Side-chain swaps in an antibody against an S4 domain protein

The target is an RNA-binding S4 domain-containing protein from Sphingomonadales, possibly a single domain of it: MRIDRLLWMLRMAKTRSQAQALVAKGHVRLNGRRVLRAACGVGTGDVLVLPMASGVRVIAIDALPARRGPADEARRHYHEIESVSQQATDA

The starting binder is an antibody Fv: VH: QVQLVQSGAEVKKPGSSVKVSCKASGYTFSKRAIHWVRQAPGQGLEWMGEIISRYGILDYNQRFKGRVTITADESTSTAYMELSSLRSEDTAVYYCARARNLFRGELDIWGQGTLVTVSS VL: DIVMTQTPLSLSVTPGQPASISCRSSQSLSSELLLDNLHWYLQKPGQSPQLLIYEVSNRASGVPDRFSGSGSGTDFTLKISRVEAEDVGVYYCMQYSQLPGTFGQGTKLEIK

A model of the two together, with the target as the first chain:
């Protein structure tokens, strides 16, 4: 599935255009590699690093969504590996 | 104390390579990015790349692609930057710096710098 | 690559007077999902750079409140309300909103 569509379906972005803009900044990672294109394919078992204003999210894709459903439905398709606060908590 | 301590100054011939070390202390090394920035004499700052060892993330400024290799050793809390095929234009002070947060680029702790001189 | 343009490139300021440094990006740094990753560094003579302001307007630890940052989009400003002798050095803006990270050319602040 295209990463821009996936991010939109998982409610990581409000629109496909917002997802495309996030990817275009070059900070999104797929399995440790920089995502270069919004059309980049993502599948089950892939790990995404999403640096967002609220914090850095590291998610594993457990299943591909069939639609943009409610937030509870979206959360069934991935799990958090790590969430890092925007405020530093160590020295 | 949070510190980044770099290896000493080097004098190199054109065509050789240099490897600068950056030893971190006072924080959890793998949790934060190490960036590399250089400064030619009398010039401004130039971003070279970063490593985030926890996620296996490497980013290079494309203008150095093929000549720069950034690595890290978590067991020694040490980052390395290797620049190959040295030219006289590579004469600069090379800094390592820690990012405060991932993917934000706010470099809150800097090493003392390593002067690399490339001359015949 | 995003080009960061600083003005002026040099300042000579009487102690106790204000100073202002402008930084302009060739593209908007704004995103609905990301903060503006625009930072300011001071490099004092013979020293490594030090973080002064992060994410446009947040003072780094130990930075006096006479330093302030503002701006959005393409236009950013660093202000020093009352310049002191210890403020001499070269000021750099830097963006990290888009890879690769890029610095402005620097602004040299001197005391007259």
């Amino acid at each position: 599935m295209r990463i821009d569509r996936l991010l939109w379906m998982l409610r990581m972005a409000k629109t496909r255009s917002q997802a495309q803009a996030l990817v275009a900044k070059g900070h999104v990672r797929l399995n440790g590699r920089r995502v270069l294109r919004a059309a980049c394919g993502v599948g089950t078992g892939d790990v995404l690093v999403l640096p967002m204003a609220s914090g850095v999210r590291v998610i594993a894709i457990d299943a591909l969504p069939a639609r943009r459903g409610p937030a509870d439905e979206a959360r069934r398709h991935y799990h958090e590996i790590e969430s890092v606060s925007q405020q530093a908590t160590d020295a | 104390q949070v510190q980044l301590v770099q290896s000493g100054a080097e004098v190199k011939k054109p065509g050789s390579s240099v490897k600068v070390s950056c030893k971190a202390s006072g924080y959890t090394f793998s949790k934060r990015a190490i960036h590399w920035v250089r400064q030619a004499p009398g010039q401004g700052l130039e971003w070279m790349g970063e490593i985030i060892s926890r996620y296996g993330i490497l980013d290079y400024n494309q203008r150095f692609k093929g000549r720069v290799t950034i690595t890290a050793d978590e067991s020694t809390s040490t980052a390395y930057m290797e620049l190959s095929s040295l030219r006289s234009e590579d004469t600069a002070v090379y800094y390592c710096a820690r990012a405060r947060n991932l993917f934000r680029g706010e470099l809150d702790i800097w090493g003392q710098g390593t002067l690399v001189t490339v001359s015949s | 690559d995003i080009v960061m343009t600083q003005t002026p490139l040099s300042l000579s300021v009487t102690p106790g007077q204000p100073a202002s440094i402008s930084c302009r990006s060739s593209q908007s740094l704004s995103s609905e999902l990301l903060l503006d990753n625009l930072h300011w560094y001071l490099q004092k003579p013979g020293q490594s750079p030090q973080l002064l302001i992060y994410e446009v307007s947040n003072r780094a630890s130990g930075v006096p409140d006479r330093f302030s940052g503002s701006g959005s989009g393409t236009d950013f400003t660093l202000k020093i309300s009352r310049v002191e002798a210890e403020d001499v050095g070269v000021y750099y803006c830097m963006q990290y909103s888009q890879l690769p990270g890029t610095f402005g050319q620097g602004t040299k602040l001197e005391i007259k």

The site takes in a helical stretch from Q18 to K25, the neighbouring loop with H27 and R29, a largely nonpolar segment from V49 to V58, and the polar tail from E82 to D90. Target residues have no prefix, while the antibody's heavy and light chain residues are marked H: and L: and numbered sequentially along each chain. All structures and outcomes here come from a structure prediction model, and none has been tested experimentally. Each design is made from and compared with the template, the best design so far.

1. Q: What does H:I57Y, in CDR-H2, do to the starting binder? A: It is predicted to bind worse. The isoleucine rests against R29, whereas the tyrosine version cannot be placed with confidence. A large ring may fit poorly beside that arginine, but there are no reliable new contacts to confirm this.

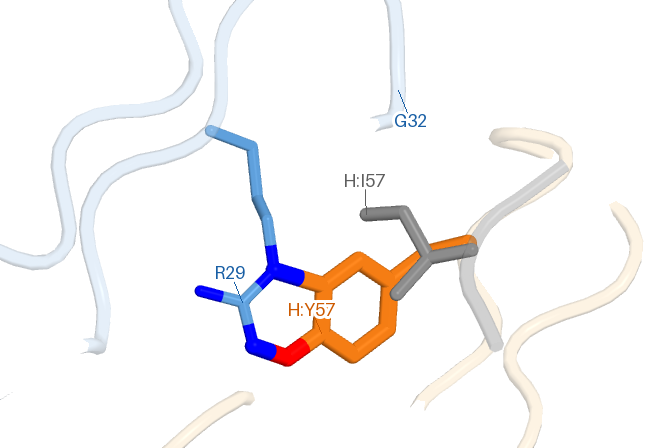
H:I57Y is shown near target R29 and G32, with the old side chain in gray, the new one in orange and target residues in blue. Throughout, dashed lines are the polar contacts of just the one model drawn; some don't hold up in repeat predictions, and the text doesn't count them.

2. Q: How does L:Q98Y, in CDR-L3, fare? A: It comes out ahead in the prediction and becomes the template. Glutamine lies against K25, and tyrosine covers A24 as well, probably because its flat ring offers a broader surface to this end of the helix. Elsewhere, H:F103 gains contact with H27, L:L35 leaves A53, and a backbone hydrogen bond to K25 shifts from L:S28 to L:L29.

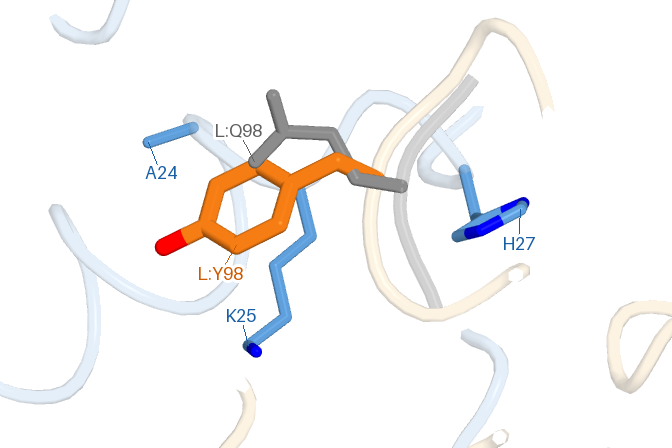
L:Q98Y is shown with target A24, K25 and H27.

3. Q: What happens when H:R32Y in CDR-H1 is paired with H:Y55F in CDR-H2? A: The design is predicted to bind better, and both swaps enter the template. At H:32, a salt bridge to D90 gives way to packing against D90 and hydrogen bonds to it and the A88 backbone. At H:55, the ring loses its hydroxyl and exchanges its hydrogen bond and packing with E82 for contact with V56 and V58, natural partners for phenylalanine. H:L102 loses touch with V56. Neither swap is tried alone, so the credit cannot be divided.

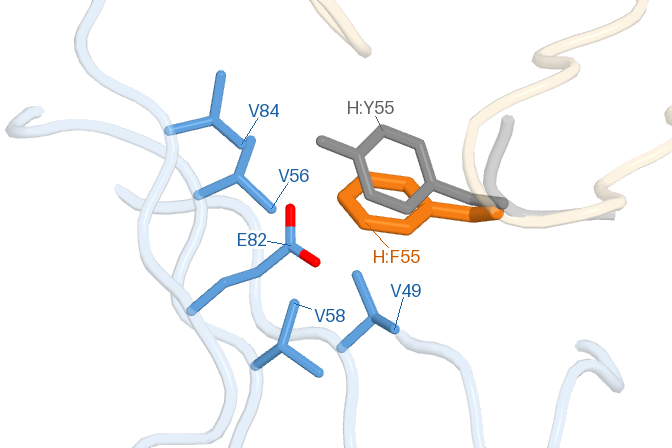
H:Y55F is shown among target V49, V56, V58, E82 and V84.

4. Q: What is the effect of H:R104S, in CDR-H3? A: This design falls far behind in the prediction. Arginine hydrogen-bonds to Q86 and the backbone of M52 and A53, while lying against A53 and Q86. With serine, no dependable arrangement emerges. It is presumably much too short to span these parts of the target.

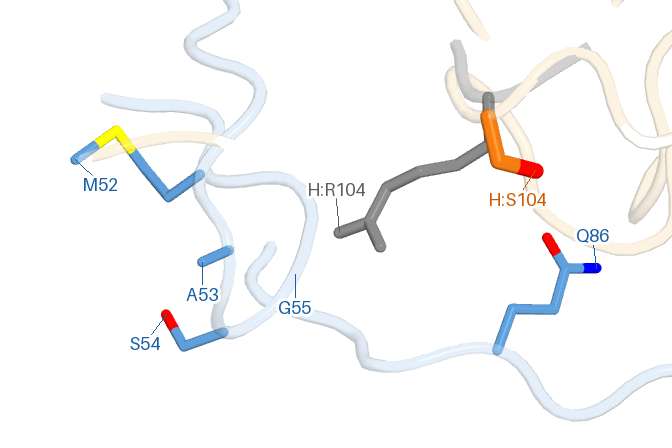
H:R104S is shown beside target M52 to G55 and Q86.

5. Q: And H:R104K, at the same position? A: Lysine is predicted to bind worse than the template's arginine. It keeps the positive charge but only grazes M52, A53 and Q86. Taken with serine, this suggests that the position needs arginine's reach and its spread of hydrogen-bond donors.

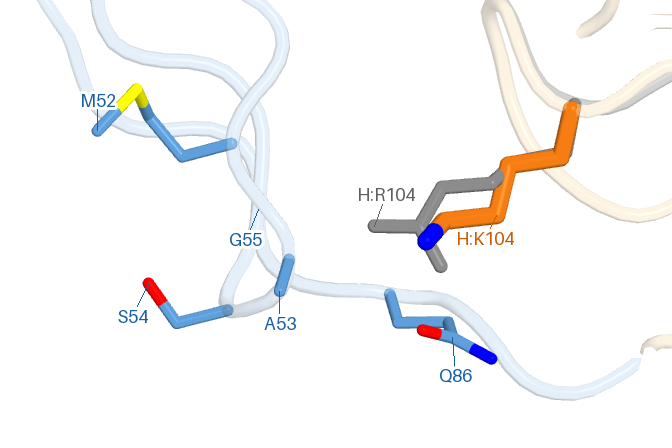
H:R104K is shown beside target M52 to G55 and Q86.

6. Q: How does H:I57Q, in CDR-H2, compare with the template? A: It comes out far behind in the prediction. The packing of isoleucine against R29 is replaced by an uncertain placement. Since tyrosine also falls short, a compact, nonpolar side chain seems best suited here.

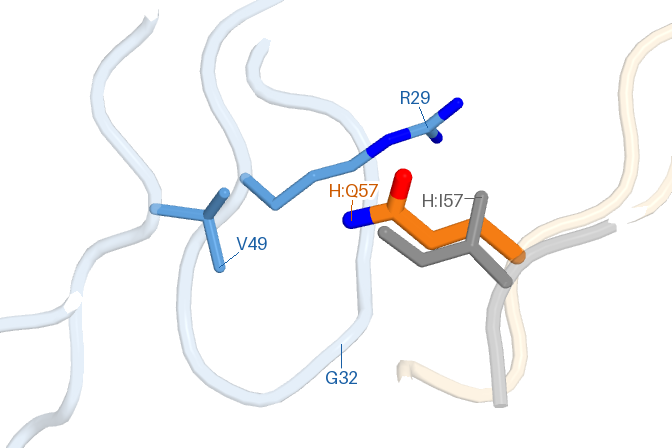
H:I57Q is shown with target R29, G32 and V49.

7. Q: What does the framework swap L:Y54L do? A: It comes out about level in the prediction, so the template keeps tyrosine. Neither residue holds a consistent contact with the target in this comparison. H:R100 gains a hydrogen bond to the Q87 backbone and L:N58 meets T89, without a clear benefit.

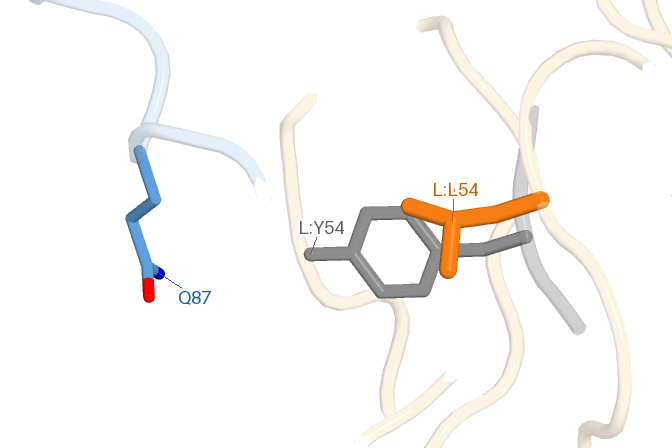
L:Y54L is shown with target Q87.

8. Q: What follows from L:L34Q, in CDR-L1? A: Predicted binding improves, and the swap joins the template. Leucine sits against L22 and M52. Glutamine keeps the L22 contact and adds a hydrogen bond to the P51 backbone, while neighbouring L:L33 takes up M52. The amide probably satisfies an exposed backbone group at the edge of an otherwise greasy patch.

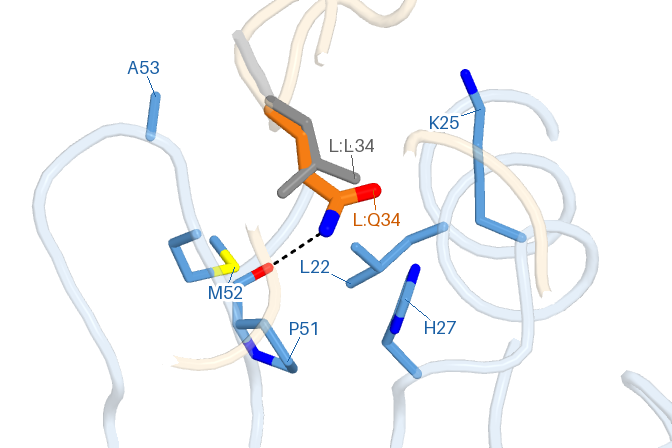
L:L34Q is shown among target residues including L22, P51 and M52.

9. Q: What if that position changes again, with L:Q34D? A: The design is predicted to bind worse. Aspartate gives up L22 and P51 and merely brushes K25 and A53. H:R104 also loses its hold on Q86, and H:R100 its packing against Q87. A likely cause is that aspartate is shorter and cannot donate a hydrogen bond to a backbone carbonyl.

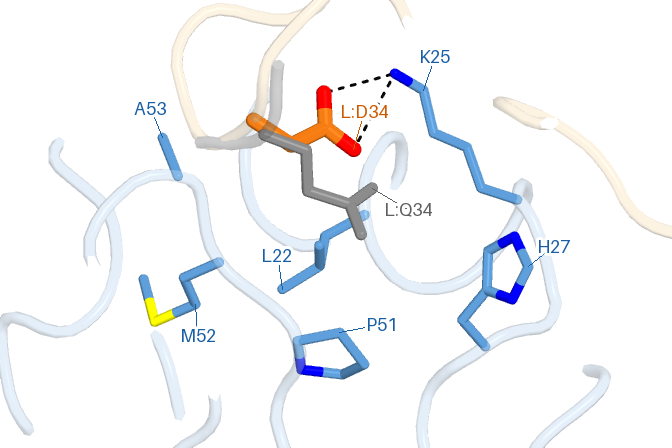
L:Q34D is shown among target residues including L22, K25, P51 and A53.

10. Q: How do L:S31D and L:Q34L, both in CDR-L1, fare together? A: The prediction puts them behind the template. Where serine hardly reaches K25, aspartate lies against it and forms a salt bridge. Leucine contacts L22, P51 and M52 but lacks glutamine's hydrogen bond. H:R104 gains packing against A53, while the contacts of L:S30 with K25 and L:L35 with A53 disappear, as does the packing of L:E32 against Q18. Design 8 suggests that the leucine contributes to the setback; the aspartate's own effect is unknown.

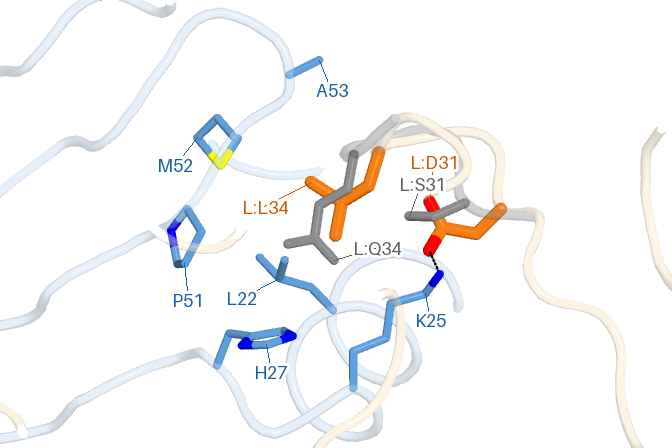
L:Q34L and L:S31D are shown with target residues including L22, K25, P51 and M52.

11. Q: What comes of L:Y96R with L:S97T, in CDR-L3? A: The pair is predicted to bind far worse. In the template, both positions hydrogen-bond to H27 through their backbones, and the tyrosine also leans on it. Neither new residue can be positioned reliably. Disturbing the fit around H27 is a plausible cause, though either swap could be responsible.

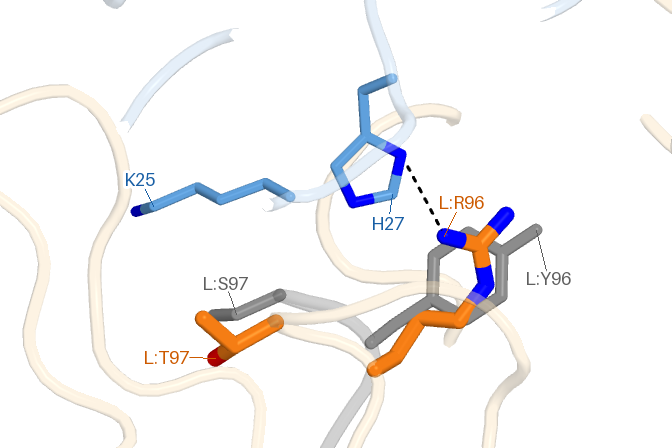
L:Y96R and L:S97T are shown with target K25 and H27.

12. Q: What about H:Y32L in CDR-H1 with H:R100Y in CDR-H3? A: This design comes out behind in the prediction. H:Y32 hydrogen-bonds to Q87 in the current template, whereas leucine only skims T89. H:R100 makes hydrogen bonds with Q87 and A88 and a salt bridge with D90; tyrosine simply lies along Q87, A88 and T89. H:F55 also loses V56. The tail appears to prefer polar partners, although the swaps are not separated.

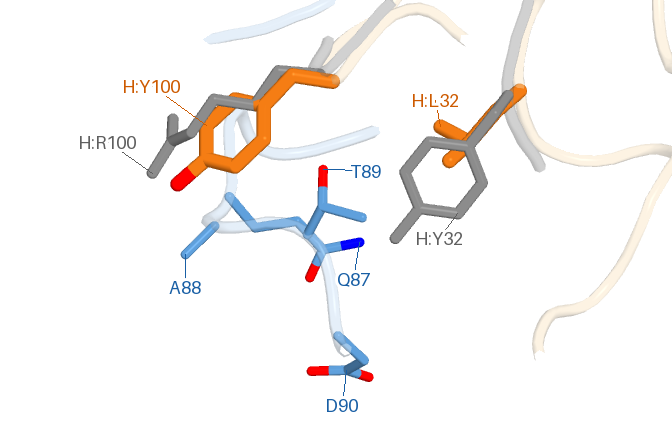
H:R100Y and H:Y32L are shown along target Q87 to D90.

13. Q: How does L:Y54R in the framework combine with L:Y98W in CDR-L3? A: Predicted binding is about the same, and the template stays. Tryptophan covers A24 and K25 just as tyrosine does. L:Y54, which in this template touches D90 and hydrogen-bonds to its backbone, becomes an arginine bonded to T89, and L:E55 gains a hydrogen bond to Q86. Both positions may tolerate some variation, unless opposing effects cancel.

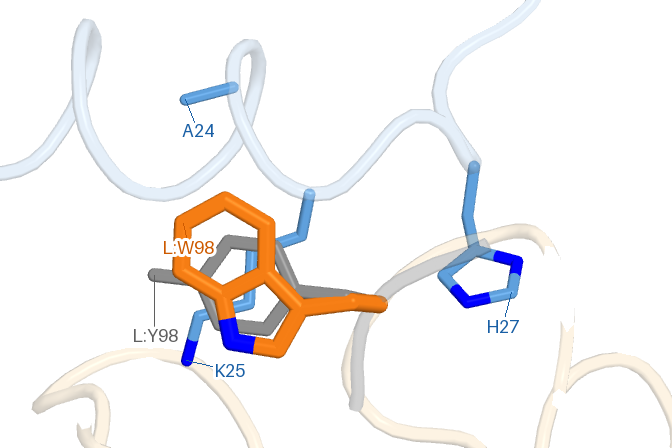
L:Y98W is shown with target A24, K25 and H27.

14. Q: What happens with L:S30F in CDR-L1 and L:Y98D in CDR-L3? A: The design lands far behind in the prediction. Aspartate forms a salt bridge with K25 but no longer covers A24. Phenylalanine scarcely meets K25, and the backbone hydrogen bonds to that lysine from L:29 and L:30 are gone. As in design 10, a new salt bridge to K25 does not seem to offset the accompanying losses.

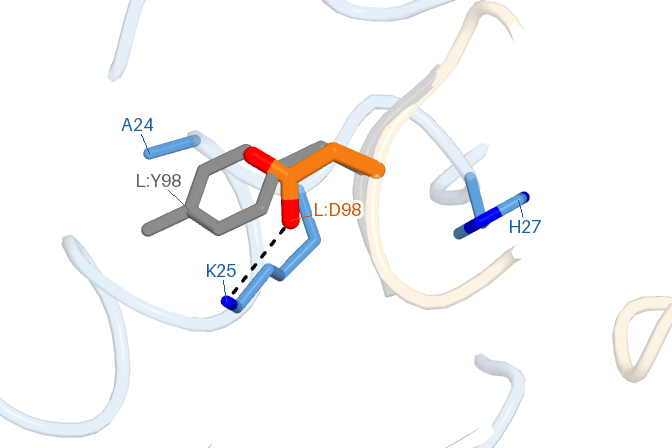
L:Y98D is shown with target A24, K25 and H27.

15. Q: What is the result of L:E32M in CDR-L1 with L:S61D in CDR-L2? A: It is predicted to bind much worse. Methionine still touches Q18 but loses glutamate's hydrogen bond to it. At L:61, the backbone hydrogen bond to D90 vanishes, perhaps because the two aspartates repel. L:S30 also loses its bond to K25, and H:R100 its packing against Q87. The share due to each swap is unknown.

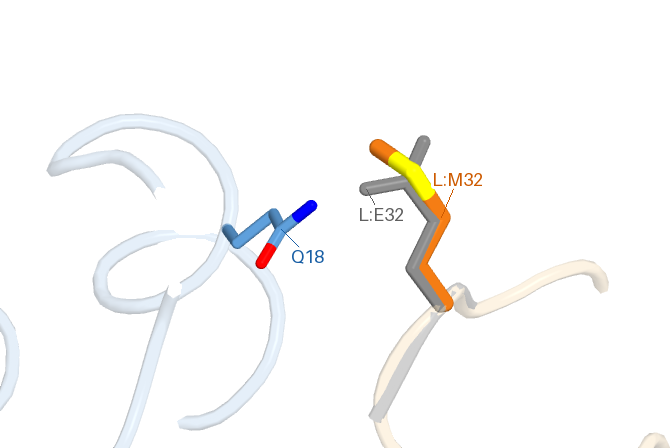
L:E32M is shown with target Q18.

The best overall is design 8, which carries H:R32Y, H:Y55F, L:L34Q and L:Q98Y. It is predicted to bind far better than the start, with moderate confidence in the modelled interface.

Its sequence is: VH: QVQLVQSGAEVKKPGSSVKVSCKASGYTFSKYAIHWVRQAPGQGLEWMGEIISRFGILDYNQRFKGRVTITADESTSTAYMELSSLRSEDTAVYYCARARNLFRGELDIWGQGTLVTVSS VL: DIVMTQTPLSLSVTPGQPASISCRSSQSLSSELQLDNLHWYLQKPGQSPQLLIYEVSNRASGVPDRFSGSGSGTDFTLKISRVEAEDVGVYYCMQYSYLPGTFGQGTKLEIK

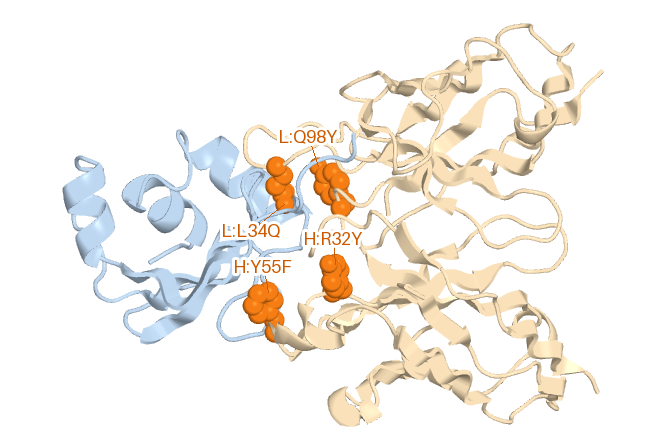
The whole final complex is shown with the target in pale blue, the binder in pale orange and the side chains that differ from the start as orange spheres.

What, then, does this target want from a binder? Around the helix and H27, the predictions favor an aromatic ring at L:98 over A24 and K25, and glutamine at L:34 to touch L22 while bonding to the P51 backbone. They also favor keeping L:Y96 and L:S97 at H27, L:E32 at Q18, and the CDR-L1 backbone bonds to K25. Nonpolar packing comes from L:L33 against L22 and M52, H:F55 and H:F103 on the valine-rich patch, and isoleucine at H:57 beside R29, although L:33 and H:103 are never varied.

Toward the tail, the predictions favor hydrogen-bonding side chains: arginine at H:104 most clearly, and H:R100 and H:Y32 on the evidence of paired swaps. They disfavor shortening H:104, placing a polar or bulky residue at H:57, putting aspartate at L:34, and giving up existing contacts in exchange for a salt bridge to K25.